Reading substitutions in a minibinder against a PPC domain protein

The target is a PPC domain-containing DNA-binding protein from Olsenella, or possibly one domain of it. Its site is an exposed beta-strand edge with neighbouring loops. We have no binding measurements, so every structure and outcome here comes from computer prediction.

Target sequence: MRCFESPAGGRVMVVRLNRGDLLRESIEQAIAEHNISDGCLACGYGTLDNCTLHMINTIEEFPAREDFVSWKGYPLELVSMTGVIADGVPHIHAVVSDKGKATGGHLEYGCSVIYLAEIVIYEHAGMSLTRESSDWGPLELVERQG

Starting binder, 71 residues: GRLRVRVHRKENEVVISADNLQIKVERWAREAGISVEEMRRLVQAELQRLADIMLAEADDDADEEVFELEF

This is the structural model for those sequences.
Amino acid sequence: MRCFESPAGGRVMVVRLNRGDLLRESIEQAIAEHNISDGCLACGYGTLDNCTLHMINTIEEFPAREDFVSWKGYPLELVSMTGVIADGVPHIHAVVSDKGKATGGHLEYGCSVIYLAEIVIYEHAGMSLTRESSDWGPLELVERQG
Amino acid sequence: GRLRVRVHRKENEVVISADNLQIKVERWAREAGISVEEMRRLVQAELQRLADIMLAEADDDADEEVFELEF
Repeated sequence: MRCFESPAGGRVMVVRLNRGDLLRESIEQAIAEHNISDGCLACGYGTLDNCTLHMINTIEEFPAREDFVSWKGYPLELVSMTGVIADGVPHIHAVVSDKGKATGGHLEYGCSVIYLAEIVIYEHAGMSLTRESSDWGPLELVERQG
Repeated sequence: GRLRVRVHRKENEVVISADNLQIKVERWAREAGISVEEMRRLVQAELQRLADIMLAEADDDADEEVFELEF
């Protein structure tokens, strides 16, 4: 277990997306335009008509086998978003639902907003993290050295 | 290189299952001289194209199909 501390809060950013906006792409653009290096997606919700999520489907190997689930031209509630921004790169998971079920996973590109989406980002001022490869496991969250 | 995927369509969703995806992406990125992130984006774009094709078909109860994709 590793812990990283920010001495104080940074900016709070609200990202409003409208019909036709691409969810992940727009979030990445907002992060870049506002020069956010470290932070979190505190919450996010909305409605989508196209969505792709991916998730693990094994527990006995690394990298795990992965499933990609896609909907196109289909009404979905974006129930939640969570994520951590390190080195300007967000790693985002989301939950979408229709009337019958909810599906959660890693947020892919190509998810489009049908009515609206609103996302809150907290900047972690004074924090300087990045993600590095690990030969034996998932990417590690580490302090940026250069 | 080649990626073998299994595709299952269920009403309004398509599930694409891939084995060893991350290992293949890392190898292909190295071989192509591009970042792993760039290679992952290329692979994901092709998976999305396949999903779009499968969702456009009129068959609601298709069995699982196997595809091979080239990168």

The binder's second strand pairs with the target's strand, with Val14, Ile16 and Ala18 making backbone hydrogen bonds to the target's Ser70, Phe68 and Glu66. Two binder helices add side-chain contacts. All substitutions are in the binder, and each mutant is made from, and compared with, the best design so far.

Q: If you try I16Y with A18M, what would you anticipate for predicted binding?

A: A decline. Both strand positions keep their backbone hydrogen bonds and now pack against the target's Phe68, while Tyr16 adds a hydrogen bond to its Ser70. However, the binder's Val15, Gln44 and Leu55 lose contacts with the target's Val69, Glu108 and Trp71. The extra bulk may unsettle the wider fit.

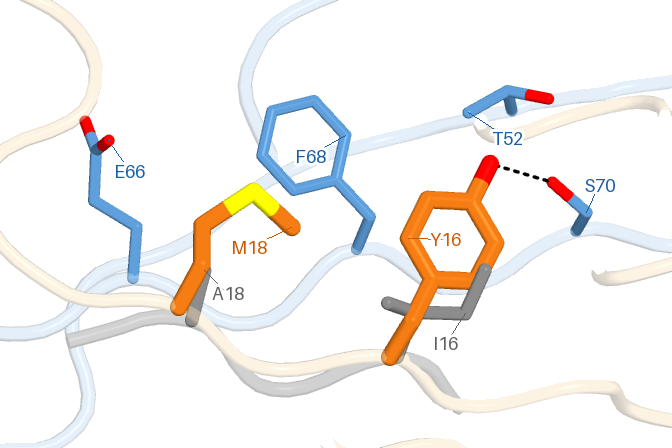
I16Y and A18M beside the target's Thr52, Glu66, Phe68 and Ser70, with old side chains gray, new ones orange and target residues blue. Dashes in these pictures mark polar contacts in a single prediction; the text goes by what most predictions agree on, which may be fewer bonds.

Q: What impact does V14I have on predicted binding strength?

A: Essentially none. Ile14, also beta-branched and suited to a strand, keeps the backbone bond to the target's Ser70. The binder gains hydrogen bonds to the target's Tyr74 and Lys72, but its Leu55 slips off the target's Trp71. The starting design stays.

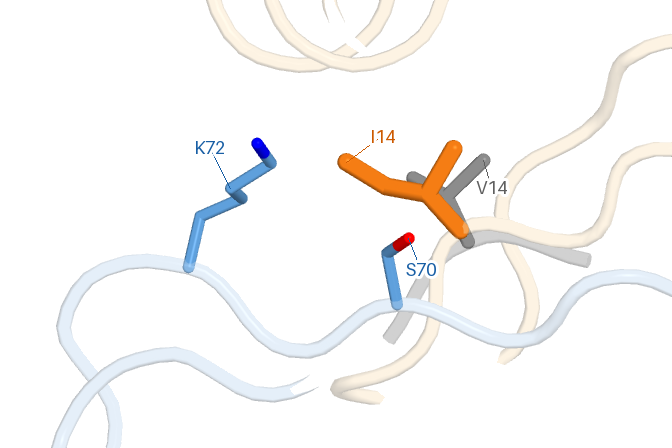
V14I near the target's Ser70 and Lys72.

Q: Is the K10W and R40E mutant predicted to bind more tightly or more loosely?

A: More loosely. The binder's Lys10 sits near the like-charged target Lys101, and its Arg40 only grazes the target's Glu66. The mutant trades one possible repulsion for another, acid beside acid, but its placement is too uncertain to show which substitution matters.

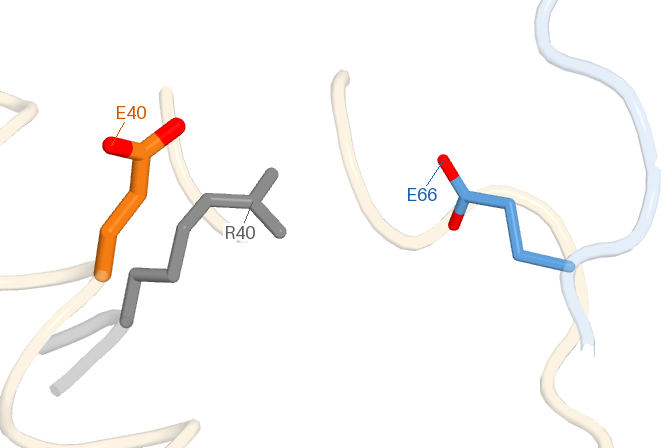
R40E near the target's Glu66.

Q: True or false: with K10Y and D19S, the binder is predicted to bind less well.

A: True, by a wide margin, and no reliable complex emerges. Serine cannot reproduce the salt bridge from the binder's Asp19 to the target's Arg65. Yet this is also another setback with an aromatic residue at binder position 10, so either substitution could be responsible.

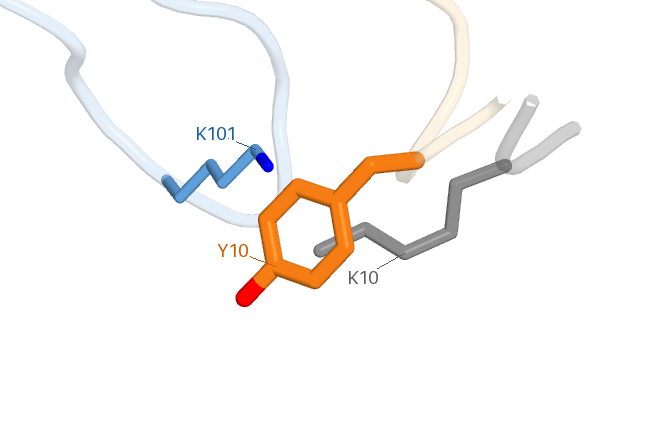
K10Y near the target's Lys101, with the mutant superimposed on the earlier design's pose.

Q: What would you expect from N12S together with L55P?

A: A decline in predicted binding, with an uncertain pose. The binder's loop residue Asn12 rests on the target's Tyr74, and Leu55, in its second helix, lies against the target's Trp71 and Lys72. Serine offers less surface and proline tends to disrupt helices, so both are plausible causes.

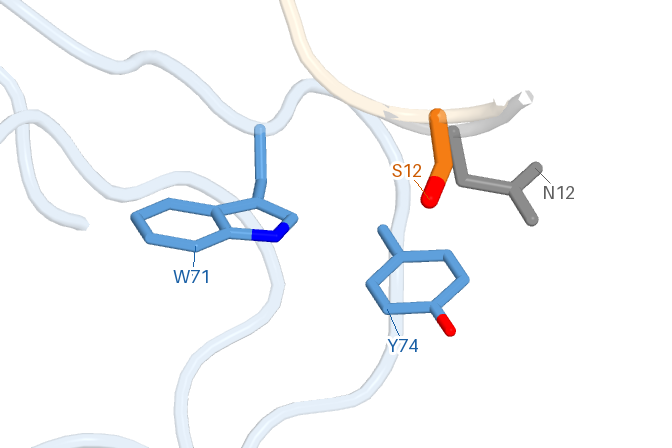
N12S beside the target's Trp71 and Tyr74.

Q: How do V14S and R41M affect predicted binding strength?

A: It falls sharply, and the binder cannot be placed with confidence. Serine favors a strand less than valine, which may weaken pairing with the target's Ser70. Methionine removes the charged tip of Arg41, a second-helix residue lying against the target's Tyr109. Their effects cannot be separated.

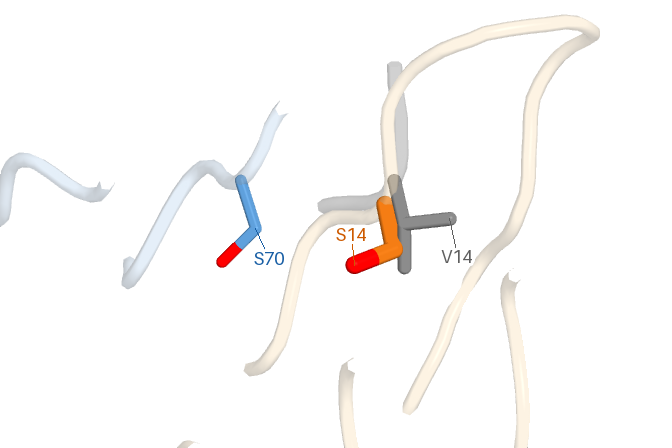
V14S beside the target's Ser70.

Q: Would you expect I16V with A18V to bind more tightly or more loosely?

A: More tightly, according to the prediction. Both backbone bonds persist, and Val18 adds packing against the target's Glu66 and Phe68. Valine suits strands and may fill this space without the crowding suspected with tyrosine and methionine. Credit belongs to the pair, and both are carried forward.

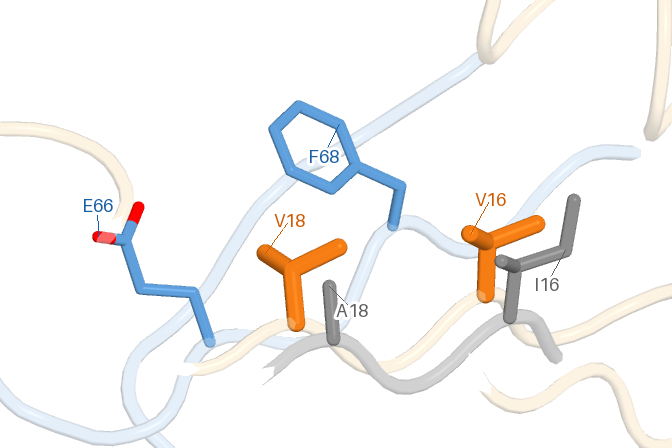
A18V and I16V against the target's Glu66 and Phe68.

Q: True or false: V18K with L55R weakens predicted binding.

A: True, and greatly, leaving no dependable pose. The binder's Val18 touches the target's Glu66 and Phe68, and its Leu55 now rests on the target's Ser70 and Trp71. Long, positively charged side chains probably suit these partly aromatic surfaces poorly, though either could dominate the loss.

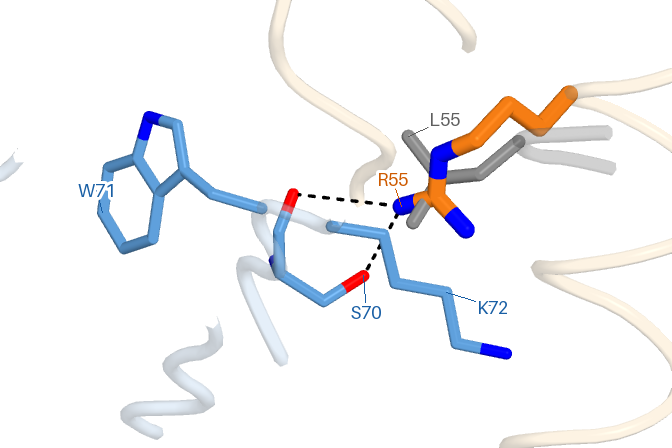
L55R near the target's Ser70, Trp71 and Lys72.

Q: If you try S17A alone, what outcome would you anticipate?

A: A steep decline in predicted binding. Ser17, in the binder's pairing strand, hydrogen-bonds to the target's Asp67, whereas alanine only brushes Glu66 and Asp67. The binder's Glu13 also loses a hydrogen bond to the target's Trp71. The small hydroxyl appears to help anchor the strand.

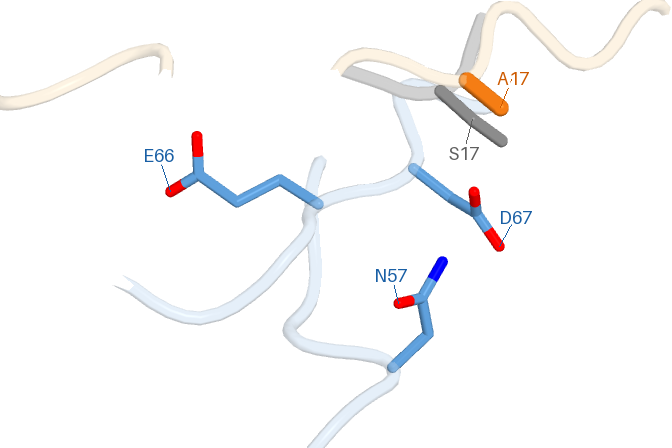
S17A near the target's Asn57, Glu66 and Asp67.

Q: What do E13G and N20L do to predicted binding strength?

A: It drops heavily, with no trustworthy pose. The binder's Glu13 lies against the target's Val69 and Trp71 and forms a salt bridge with its Lys101. Glycine removes that side chain and may loosen the strand. Leucine replaces the polar loop residue Asn20, which rests on the target's Pro63, so the cause is ambiguous.

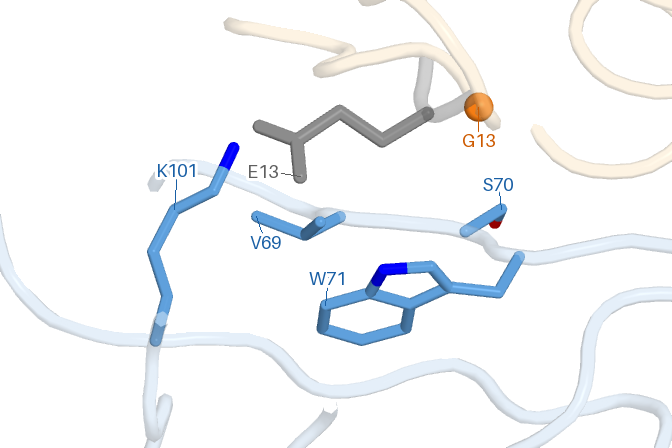
E13G near the target's Val69, Ser70, Trp71 and Lys101.

Q: Is the L55F mutant predicted to hold the target more tightly or more loosely?

A: More tightly. Leucine touches the target's Ser70 and Trp71, and phenylalanine reaches Lys72 as well. Its broad ring probably covers this patch better. The binder's Arg6 also leaves the vicinity of the like-charged target Arg65, although its Glu13 loses the hydrogen bond to the target's Trp71. L55F is kept.

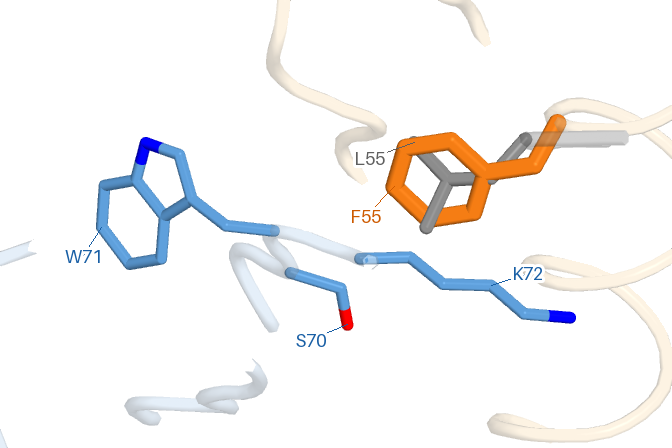
L55F against the target's Ser70, Trp71 and Lys72.

Q: True or false: with Q22L and E26Q, predicted binding no longer matches the best design so far, but falls below it.

A: False; it improves. Both first-helix positions previously only skim the target. Leu22 now packs against the target's Phe62, and its backbone hydrogen-bonds to Glu66. Gln26 nestles against the target's Ser133 and Leu139 and hydrogen-bonds to the backbone of Ser134 and Gly137, plausibly because an amide can donate bonds that a carboxylate cannot. The binder's Asn20, Leu21 and Ile23 gain contacts with the target's Pro63, Glu66 and Trp136, respectively. Both substitutions go forward.

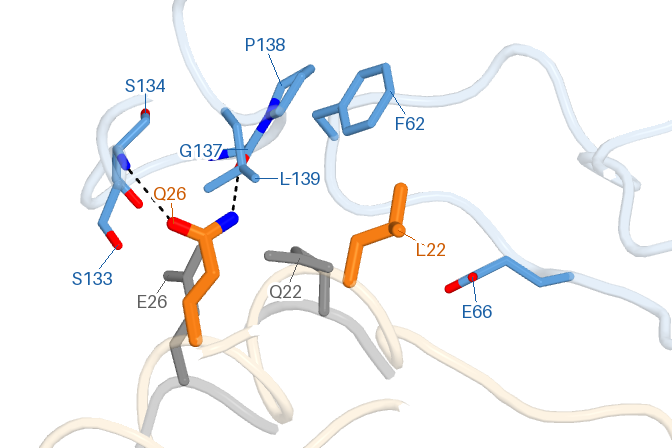
Q22L and E26Q among the target's Phe62, Glu66, Ser133, Ser134, Gly137 and Leu139.

Q: What would you anticipate from N12F?

A: A large decline in predicted binding. The binder's Asn12 both touches and hydrogen-bonds to the target's Tyr74, while Phe12 finds no stable partner. The binder's Glu13, Asn20 and Leu21 also lose contacts, suggesting a shift along the interface. A nearby aromatic residue does not guarantee ring stacking.

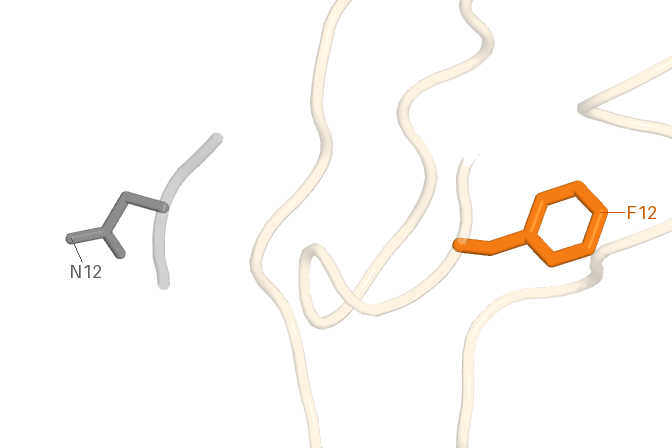
N12F, with the previous binder superimposed on the mutant's pose.

Q: What is the impact of D19N with L22Q on predicted binding strength?

A: It decreases. Binder position 19 by now only skims the target's Ala64 and Arg65, with either residue. Restoring Gln22 gives up the packing on the target's Phe62 and the backbone bond to its Glu66. The binder's Asn20 and Leu21 lose hydrogen bonds too, so the first helix seems less well seated.

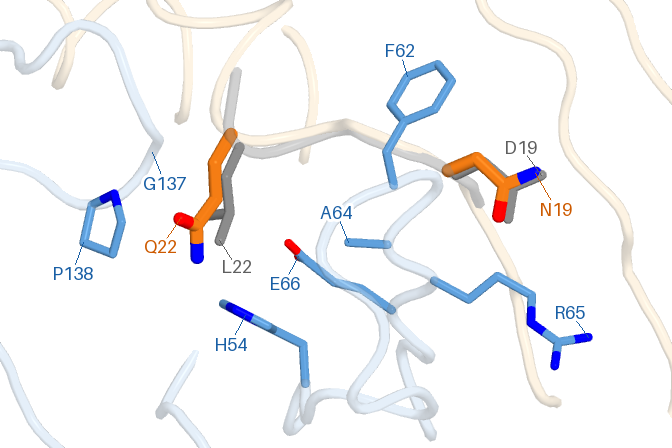
L22Q and D19N near the target's Phe62, Ala64, Arg65 and Glu66.

Q: Should L22V with R41A give tighter or looser predicted binding?

A: Looser. Val22 still touches the target's Phe62, but binder positions 21 and 22 lose their backbone bonds to its Glu66. Ala41 hardly reaches the target's Tyr109, whereas Arg41 packs and hydrogen-bonds there and forms a salt bridge with the target's Glu28. Either shortened side chain could explain the result.

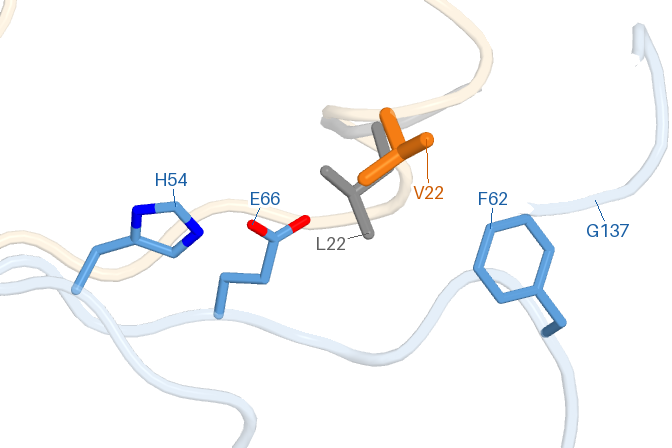
L22V near the target's His54, Phe62, Glu66 and Gly137.

Q: True or false: E13S with D19N lowers predicted binding.

A: False; it stays about level. Ser13 keeps contact with the target's Trp71 but gives up Val69 and the Lys101 salt bridge, while Asn19 remains peripheral. The binder's Arg41 also loses its bridge to the target's Glu28. Neither bridge seems essential here. The mutant is not adopted.

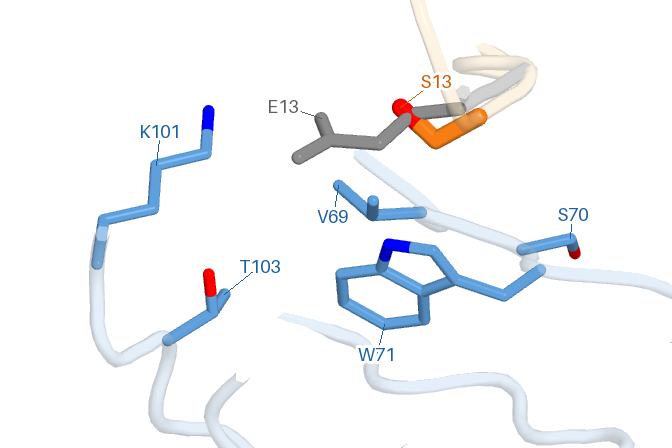
E13S near the target's Val69, Trp71 and Lys101.

Q: If you combine D19N with N20L, what would you expect?

A: A large decline in predicted binding. Asn19 gains packing on the target's Arg65, but Leu20 barely reaches the target. Asn20 had rested on the target's Pro63 and hydrogen-bonded to the backbone of Pro63 and Ala64. The bonds from binder positions 21 and 22 to the target's Glu66 vanish as well, suggesting that the turn into the first helix is disturbed.

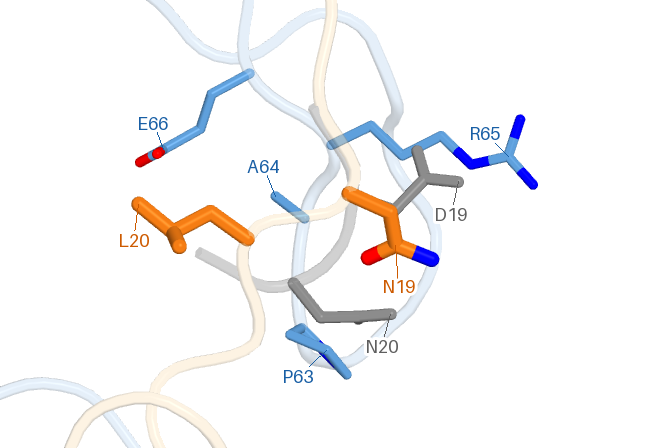
N20L and D19N near the target's Pro63, Ala64, Arg65 and Glu66.

Q: How does D19N by itself affect predicted binding strength?

A: It is about unchanged, and the best design so far stands. Both residues only brush the target's Ala64, Arg65 and Glu66, though the binder's Asn20 loses its hydrogen bond to the target's Pro63. This points to L22Q and N20L as the likely causes of the losses when each accompanies D19N.

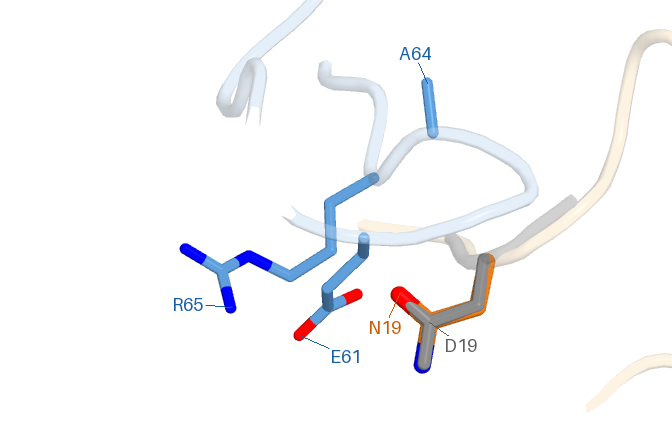
D19N near the target's Glu61, Ala64 and Arg65.

The best design overall carries I16V, A18V, Q22L, E26Q and L55F. It is predicted to bind far better than the start, with a confidently modelled interface.

Final binder: GRLRVRVHRKENEVVVSVDNLLIKVQRWAREAGISVEEMRRLVQAELQRLADIMFAEADDDADEEVFELEF

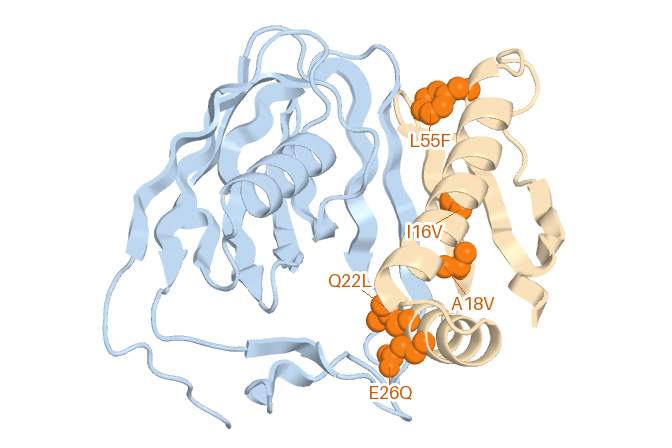
The final complex, with the target pale blue, the binder pale orange and side chains that differ from the start as orange spheres.

The predictions favor a binder strand paired with the target's Glu66, Phe68 and Ser70, using compact beta-branched residues at binder positions 14, 16 and 18. Between them, Ser17 supplies a hydroxyl for the target's Asp67. Asparagine is favored at both ends: Asn12 for the target's Tyr74, and Asn20 for the backbone around its Pro63.

On the helices, the predictions favor Leu22 against the target's Phe62 and Phe55 across its Ser70, Trp71 and Lys72. Gln26 reaches the target's Ser133 to Leu139 loop and Arg41 meets its Tyr109, although neither is tested alone. Binder position 19 tolerates asparagine, and position 13 accepts serine alongside it.

The clearest things to avoid are removing the binder's Ser17 hydroxyl and putting phenylalanine at 12, followed by leucine at 20 and glutamine at 22. Evidence from paired substitutions also cautions against bulk at 16 and 18, positive charge at 18 and 55, aromatics at 10, glycine in the pairing strand and proline in the second helix.